Client: The target is a SnoaL-like domain-containing protein: MNAPTDRADLIELLSRYADIADLKEFTELPGLVFTDPLTLDFESVADIPPMTTPLDDYLEIIRASFAPFTATHHAITGHVIGIDGDRATIHAHVRAEHWLSEEFTGGGPNRWLVVGFYDNEAVRTADGWRLDRVKLTATYQENAHLSGAALAAGQAR

The starting antibody Fv, numbered sequentially along each chain, is: VH: EVQLQQSGTVLARPGASVKMSCEASGYTYTFDFAHWLKKRPGQGLEWIGTIMLRTGTASYNQRFKGKAKLTAVTSTSTAYMELSSLTNEDSAVYYCTRVDLLSASGGAFEYWGQGTTLTVSS VL: DIQMTQTTSSLSASLGDRVTISCRASQDVDDKLTWYQQKPDGTVKLLIYYAFVLHSGVPSRFSGSGSGTDYSLTISNLEQEDVANYFCQQSRNGLYTFGGGTKLEIK

Computed backbone of the complex, before any changes:
Amino acid sequence: MNAPTDRADLIELLSRYADIADLKEFTELPGLVFTDPLTLDFESVADIPPMTTPLDDYLEIIRASFAPFTATHHAITGHVIGIDGDRATIHAHVRAEHWLSEEFTGGGPNRWLVVGFYDNEAVRTADGWRLDRVKLTATYQENAHLSGAALAAGQAR
Amino acid sequence: EVQLQQSGTVLARPGASVKMSCEASGYTYTFDFAHWLKKRPGQGLEWIGTIMLRTGTASYNQRFKGKAKLTAVTSTSTAYMELSSLTNEDSAVYYCTRVDLLSASGGAFEYWGQGTTLTVSS
Amino acid sequence: DIQMTQTTSSLSASLGDRVTISCRASQDVDDKLTWYQQKPDGTVKLLIYYAFVLHSGVPSRFSGSGSGTDYSLTISNLEQEDVANYFCQQSRNGLYTFGGGTKLEIK
Repeated sequence: MNAPTDRADLIELLSRYADIADLKEFTELPGLVFTDPLTLDFESVADIPPMTTPLDDYLEIIRASFAPFTATHHAITGHVIGIDGDRATIHAHVRAEHWLSEEFTGGGPNRWLVVGFYDNEAVRTADGWRLDRVKLTATYQENAHLSGAALAAGQAR
Repeated sequence: EVQLQQSGTVLARPGASVKMSCEASGYTYTFDFAHWLKKRPGQGLEWIGTIMLRTGTASYNQRFKGKAKLTAVTSTSTAYMELSSLTNEDSAVYYCTRVDLLSASGGAFEYWGQGTTLTVSS
Repeated sequence: DIQMTQTTSSLSASLGDRVTISCRASQDVDDKLTWYQQKPDGTVKLLIYYAFVLHSGVPSRFSGSGSGTDYSLTISNLEQEDVANYFCQQSRNGLYTFGGGTKLEIK
């Protein structure tokens, strides 16, 4: 395989990652996007330390966290890719919007916005490139308190 | 309701090691995190480290690397902290807190144990 | 490290009063500011997170405000059960630091 094909595949890998969240597709796409296990670094947004977790656990987190959102949209652009053999780095700009249902907002603002960067890592497997490390760094947020709306929903169940 | 029970008061000699525990009961969270905190008289709380019980993955405040070791037993919902090479500076009340990744703003400590008092004296 | 300062170490007030407890960060904490209540028996409860969001079950007489580096906890209509130590915590970037606390007494 050559560098132009690898770059195209790595760009598409992040687009498929956005599709998992925005289409709530948790059956087919995750195995095409991630290794098992993978490392998650959402320290900037979720205020927890980086962790290495089984893929099924991450999918459970996403499914539960996204349940209160009626819609999400992840715009990913400006990819800067480094390839070193069977490893790659993918730096990209992200604008992620999350809209909550009315039952969680009580008439207040319903859109949580995250603006920032992904600094992800990928490994070449026998079946193509997969992300083995995801890092999101928020540089700007609106209504960040809405990220806690899953707390109320989770406790109610 | 969620309740956290920490192990009892410890008296120790300098140079020894101690291991204290934090057991949760009630609602069991899927992605349970335990944080350990140190409180000395006249000082604010200090964060020691965090462990995700399900994976055993721990992260430490740089000041406590080598001093503290965090472990967990998922089947009993128990987090442990071992402190080594004890000195008088380690005399403190130690708190554990528990939080579920799915329930929090991430950085807020939802449930607290009663604290474990450690006294190190010669 | 982001240092958290509560300059008032103790505070006395009367039942029914409104009191305000301040917390200052050495740098912007992006509203990732949490308030805790520690009762005299040692129990600690989460009051407010994200600077202003009331935790489930916390009475509405508690409120939080502020932004950037300056934050406040307000207790209105003070009750005897509010005798406690109140301390703040920041959590920006997953590094947790705490204020020294403010002990509230009722005269």

Consultant: All structures and binding changes here are computed predictions, not measurements.

Client: VL Phe52 rests against target His145. Does tyrosine in its place make a better or a worse binder?

Consultant: A worse one, by prediction. No reliable pose emerges, so contacts cannot explain the cost of the added hydroxyl.

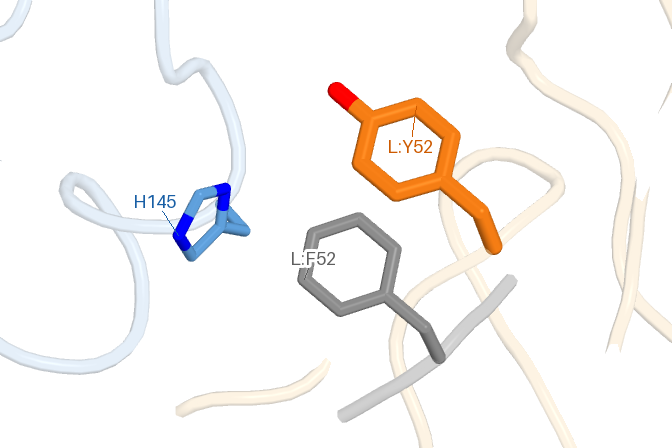
Tyrosine in place of VL Phe52 near target His145, with the old side chain gray, the new one orange and the target blue. Dashes in these pictures mark polar contacts in a single prediction; some don't hold up in repeat predictions, and the text doesn't count them.

Client: VH Arg54 forms salt bridges with target Asp57 and Glu60. Is asparagine there, together with that same VL tyrosine, an upgrade?

Consultant: No, a predicted downgrade from the start, with an uncertain pose. Losing the positive charge may hurt, but the tyrosine is already unfavorable alone.

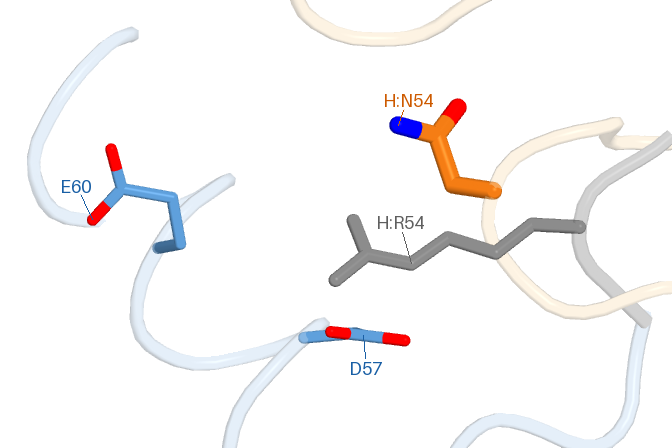
Asparagine in place of VH Arg54, with target Asp57 and Glu60.

Client: VH Leu102 contacts target Ile61 and Ala64, and VL Val53 meets target His145. Which way do aspartate in place of Leu102 and asparagine in place of Val53 push binding?

Consultant: Sharply downward, the model says, and it gives no dependable pose. Both mutations put polar groups where nonpolar ones packed, a plausible penalty, though their shares cannot be separated.

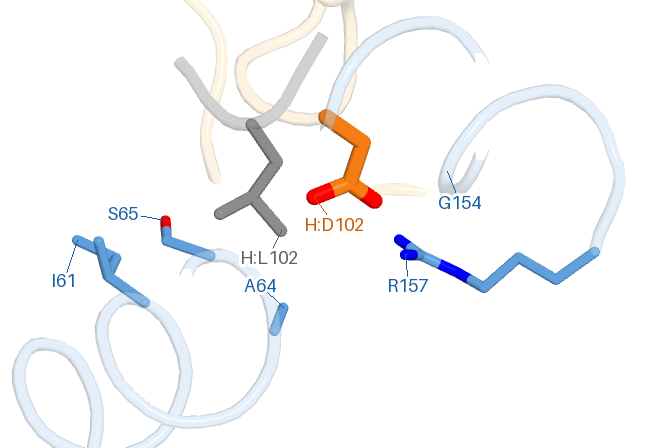
Aspartate in place of VH Leu102, laid onto the earlier pose beside target Ile61 and Ala64.

Client: VH Thr57 grazes target Pro50 and Thr52, while VH Ser103 brushes target Leu151. Is the binder better or worse with tyrosine in place of Thr57 and tryptophan in place of Ser103?

Consultant: Worse, as modelled. The new contacts are unresolved; perhaps one or both rings are too bulky for these margins.

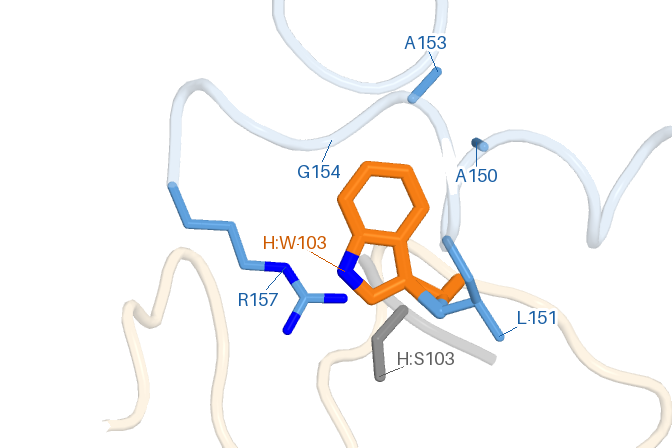
Tryptophan in place of VH Ser103, near target Ala150, Leu151 and Gly154.

Client: VH Phe31 lies against target Asp57, Glu60 and Ile61, and VL Tyr96 hydrogen-bonds to the backbone of target Asp47. Is methionine in place of Phe31, with leucine in place of Tyr96, an upgrade?

Consultant: No, a computed downgrade, without a settled pose. Methionine lacks the flat ring and leucine the hydroxyl, and either loss could matter.

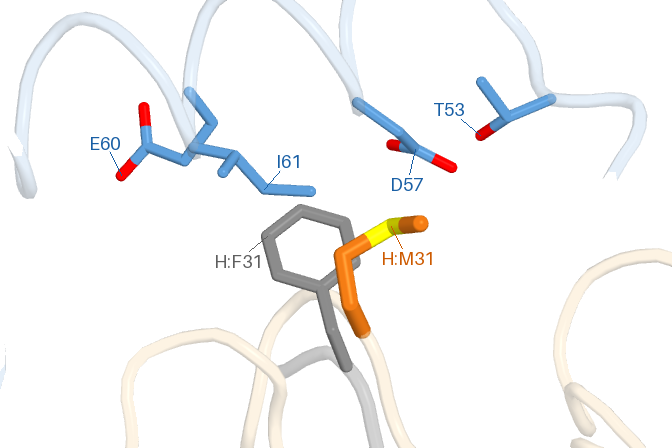
Methionine in place of VH Phe31, with target Asp57, Glu60 and Ile61.

Client: In which direction does glycine in place of that same VH Phe31 push binding, on its own?

Consultant: Steeply downward in the prediction. No trustworthy pose results, but glycine has no side chain, so the ring's packing presumably vanishes and the loop may loosen.

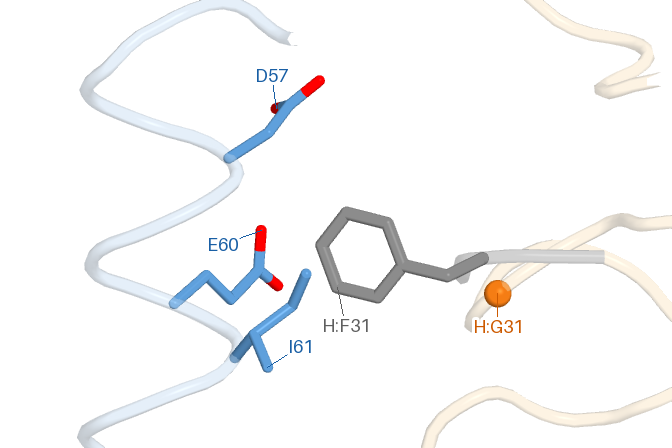
Glycine in place of VH Phe31, laid onto the earlier pose beside target Asp57, Glu60 and Ile61.

Client: What about arginine in place of VH Phe31, plus serine in place of VH Thr50, which touches target Pro49? Better or worse?

Consultant: Predicted to be worse, with no clear pose, so the start remains the running best. Nearby target acids might seem to invite arginine, but charge may be a poor substitute for ring packing. Threonine's lost methyl could also count.

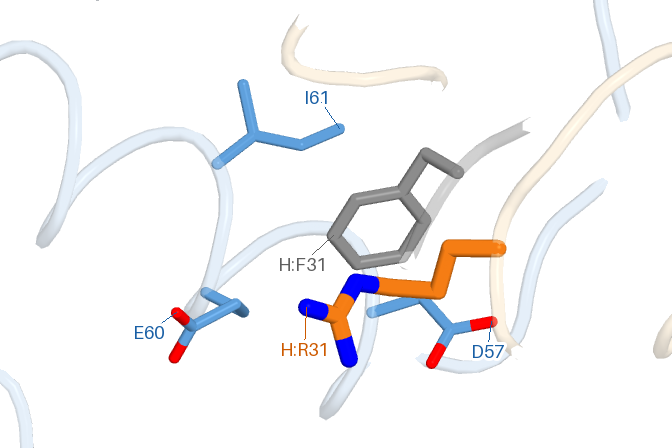
Arginine in place of VH Phe31, with target Asp57, Glu60 and Ile61.

Client: VL Lys32 packs and forms a salt bridge with target Asp47, and hydrogen-bonds to the backbone of target Ser44. Is arginine in its place an upgrade?

Consultant: Yes, a predicted upgrade, and it becomes the running best. Arginine keeps only the salt bridge here, while VL Ser91 and the backbone of VL Asn93 gain hydrogen bonds to target Asp47. Its broader charged group may position that aspartate for these partners.

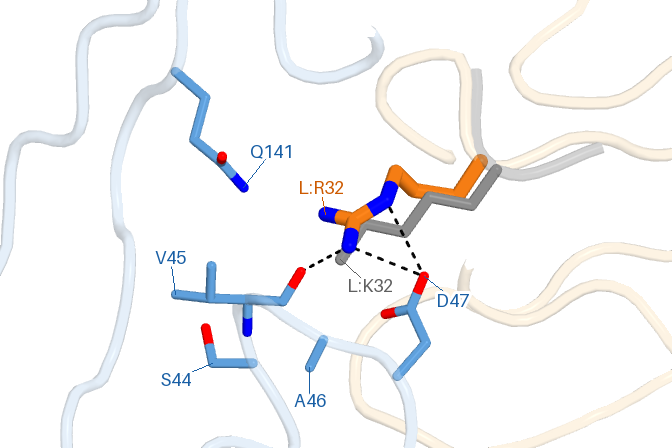
Arginine in place of VL Lys32, with target Ser44 and Asp47.

Client: VL Gly94 sits just within reach of target Glu43, Asp47 and Ile48. Where does lysine in its place send binding?

Consultant: Far downward, by prediction, leaving the pose in doubt. Despite the neighboring acids, the loop may need glycine's small size or unusual backbone angles.

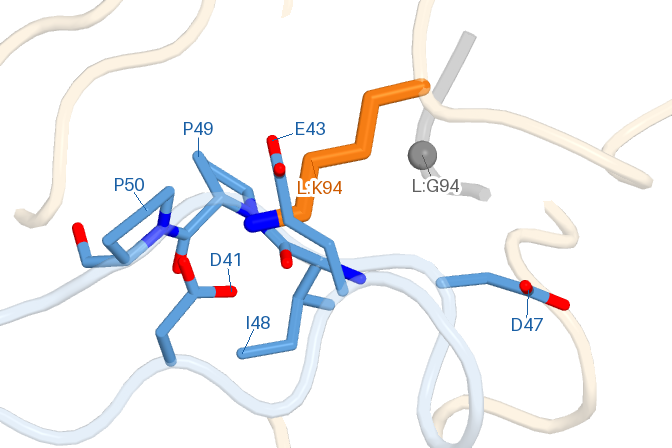
Lysine in place of VL Gly94, laid onto the earlier pose near target Glu43, Asp47 and Ile48.

Client: VH Gly107 skims target Ala46 and Asp47. Could you assess whether glutamine in its place makes a better or a worse binder?

Consultant: A far better one in the model, and the new running best. Glutamine packs against target Asp47 and Ile48, and VH Ala104 now meets target Gly148, although VL Ser91 loses its hold on target Asp47. The side chain probably fills space that glycine leaves empty.

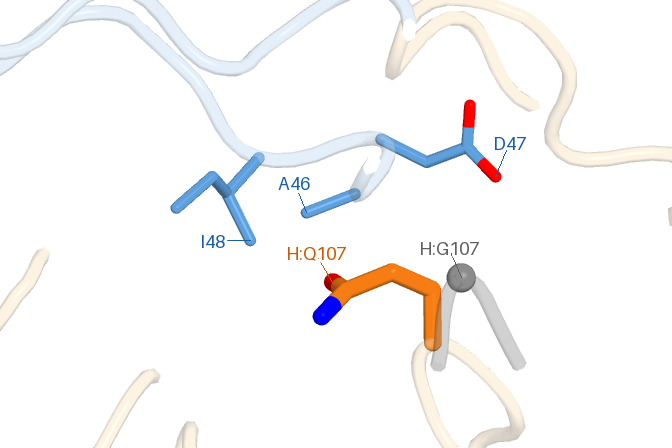
Glutamine in place of VH Gly107, with target Ala46, Asp47 and Ile48.

Client: VH Leu102 now nestles against target Ile61, Ala64 and Leu151. Is tryptophan in its place an upgrade?

Consultant: No, an expected downgrade. Tryptophan keeps those partners and adds target Gln155, while VH Thr50 and VL Ser91 regain contacts. However, VH Arg54, VH Ala104 and VL Arg32 lose packing, which suggests the large ring shifts the wider fit.

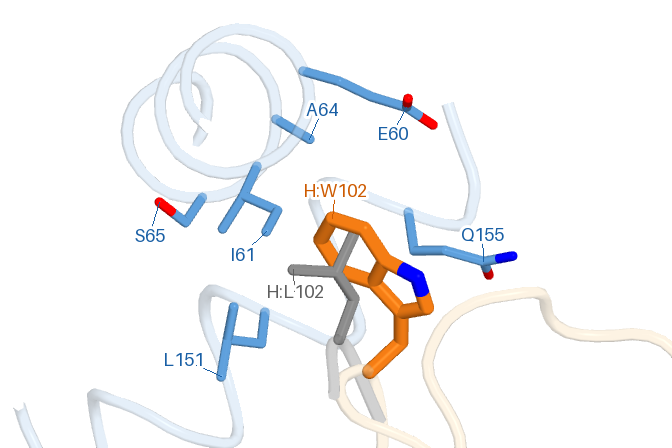
Tryptophan in place of VH Leu102, with target Ile61, Ala64, Leu151 and Gln155.

Client: VH Ser103 lightly touches target Leu151, as VL Ser91 does target Asp47. Which way does binding move with valine in place of Ser103 and asparagine in place of Ser91?

Consultant: Strongly downward, as computed. There is no credible pose to explain it, though either site may need a small side chain.

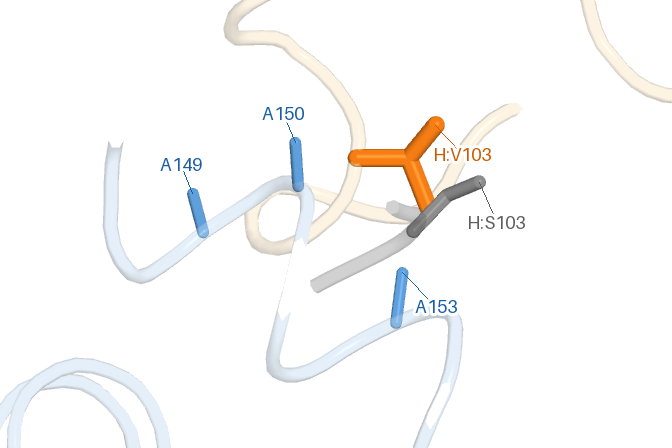
Valine in place of VH Ser103, with target Ala149, Ala150 and Ala153.

Client: VH Met52 leans on target Met51, and VL Leu95 has no steady target partner. Do phenylalanine in place of Met52 and lysine in place of Leu95 give a better or a worse binder?

Consultant: A better one, by prediction, and both join the running best. Phenylalanine keeps the contact with target Met51, which VH Leu101 also reaches, and lysine forms a salt bridge with target Glu43. VH Arg54 loses packing on target Asp57. The ring, the charge pair or both could be responsible for the gain.

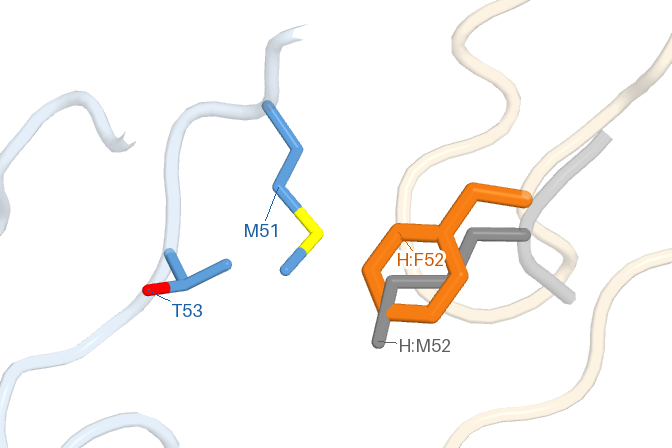
Phenylalanine in place of VH Met52, with target Met51 and Thr53.

Client: Take tyrosine in place of that VH Phe52 on target Met51, and threonine in place of VH Ala58, which has no lasting target contact. Is that an upgrade?

Consultant: Yes, a modelled upgrade, and both are kept. Tyrosine stays on target Met51, which gains VH Thr57 as a partner and loses VH Leu101. VH Thr58 still makes no steady contact. The loop may settle differently, but neither mutation can be credited alone.

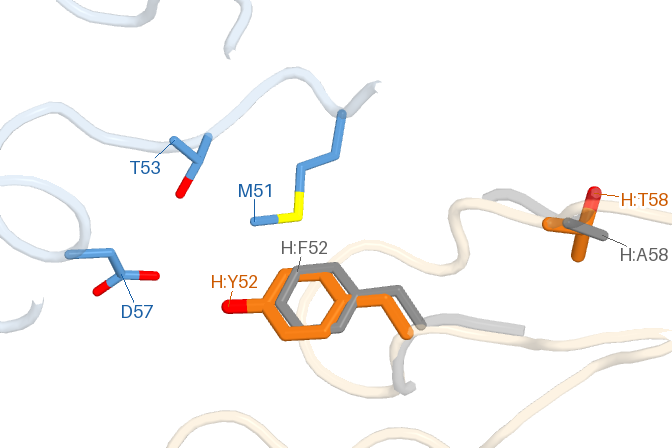
Tyrosine in place of VH Phe52 and threonine in place of VH Ala58, with target Met51, Thr53 and Asp57.

Client: VH Phe31 still covers target Asp57, Glu60 and Ile61, and VH Leu102 target Ile61, Ala64 and Leu151. In which direction do tryptophan in place of Phe31 and isoleucine in place of Leu102 push binding?

Consultant: A long way downward, the model predicts. Tryptophan loses target Asp57, and isoleucine retains only target Leu151. Contacts gained by VH Arg54, VL Arg32 and VL Tyr96 apparently cannot compensate. Both replacements are hydrophobic, so shape probably matters along this helix.

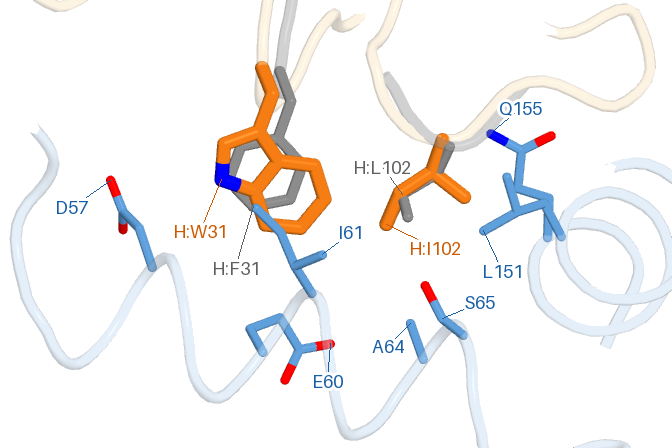
Tryptophan in place of VH Phe31 and isoleucine in place of VH Leu102, with target Asp57, Glu60, Ile61, Ala64 and Leu151.

Client: Which design ranks highest overall?

Consultant: The one carrying VH Tyr52, Thr58 and Gln107 with VL Arg32 and Lys95. Its interface is confidently modelled, and it is predicted to bind far better than the start: VH: EVQLQQSGTVLARPGASVKMSCEASGYTYTFDFAHWLKKRPGQGLEWIGTIYLRTGTTSYNQRFKGKAKLTAVTSTSTAYMELSSLTNEDSAVYYCTRVDLLSASGQAFEYWGQGTTLTVSS VL: DIQMTQTTSSLSASLGDRVTISCRASQDVDDRLTWYQQKPDGTVKLLIYYAFVLHSGVPSRFSGSGSGTDYSLTISNLEQEDVANYFCQQSRNGKYTFGGGTKLEIK

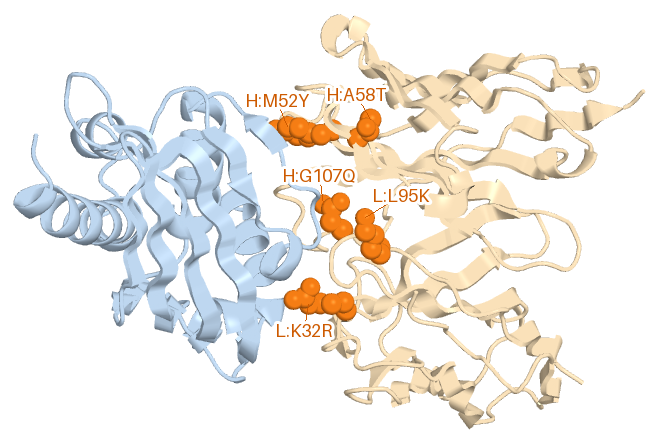
The whole final complex, with the target pale blue, the binder pale orange and side chains that differ from the start as orange spheres.

Client: What does this target want from a binder?

Consultant: Around the target loop at Asp47 and Ile48, the predictions favor VL Arg32 for charge pairing and VH Gln107 for packing, each supported by a lone mutation. On the target helix from Asp57 to Ala64, they favor VH Phe31's ring and VH Leu102's medium-sized nonpolar side chain, accompanied by VH Leu101 and a salt bridge from VH Arg54.

An aromatic at VH position 52 appears to suit target Met51, though that evidence comes from paired mutations. The same caution applies to VL Lys95, whose salt bridge is not among the final design's steady contacts. Target His145 is covered by VL Tyr50, Phe52 and Val53.

The predictions argue against a hydroxyl on VL Phe52, removing the ring of VH Phe31, tryptophan in place of VH Leu102 and lysine in place of VL Gly94. Less certainly, they also discourage aspartate or isoleucine in place of VH Leu102 and extra bulk at VH Ser103.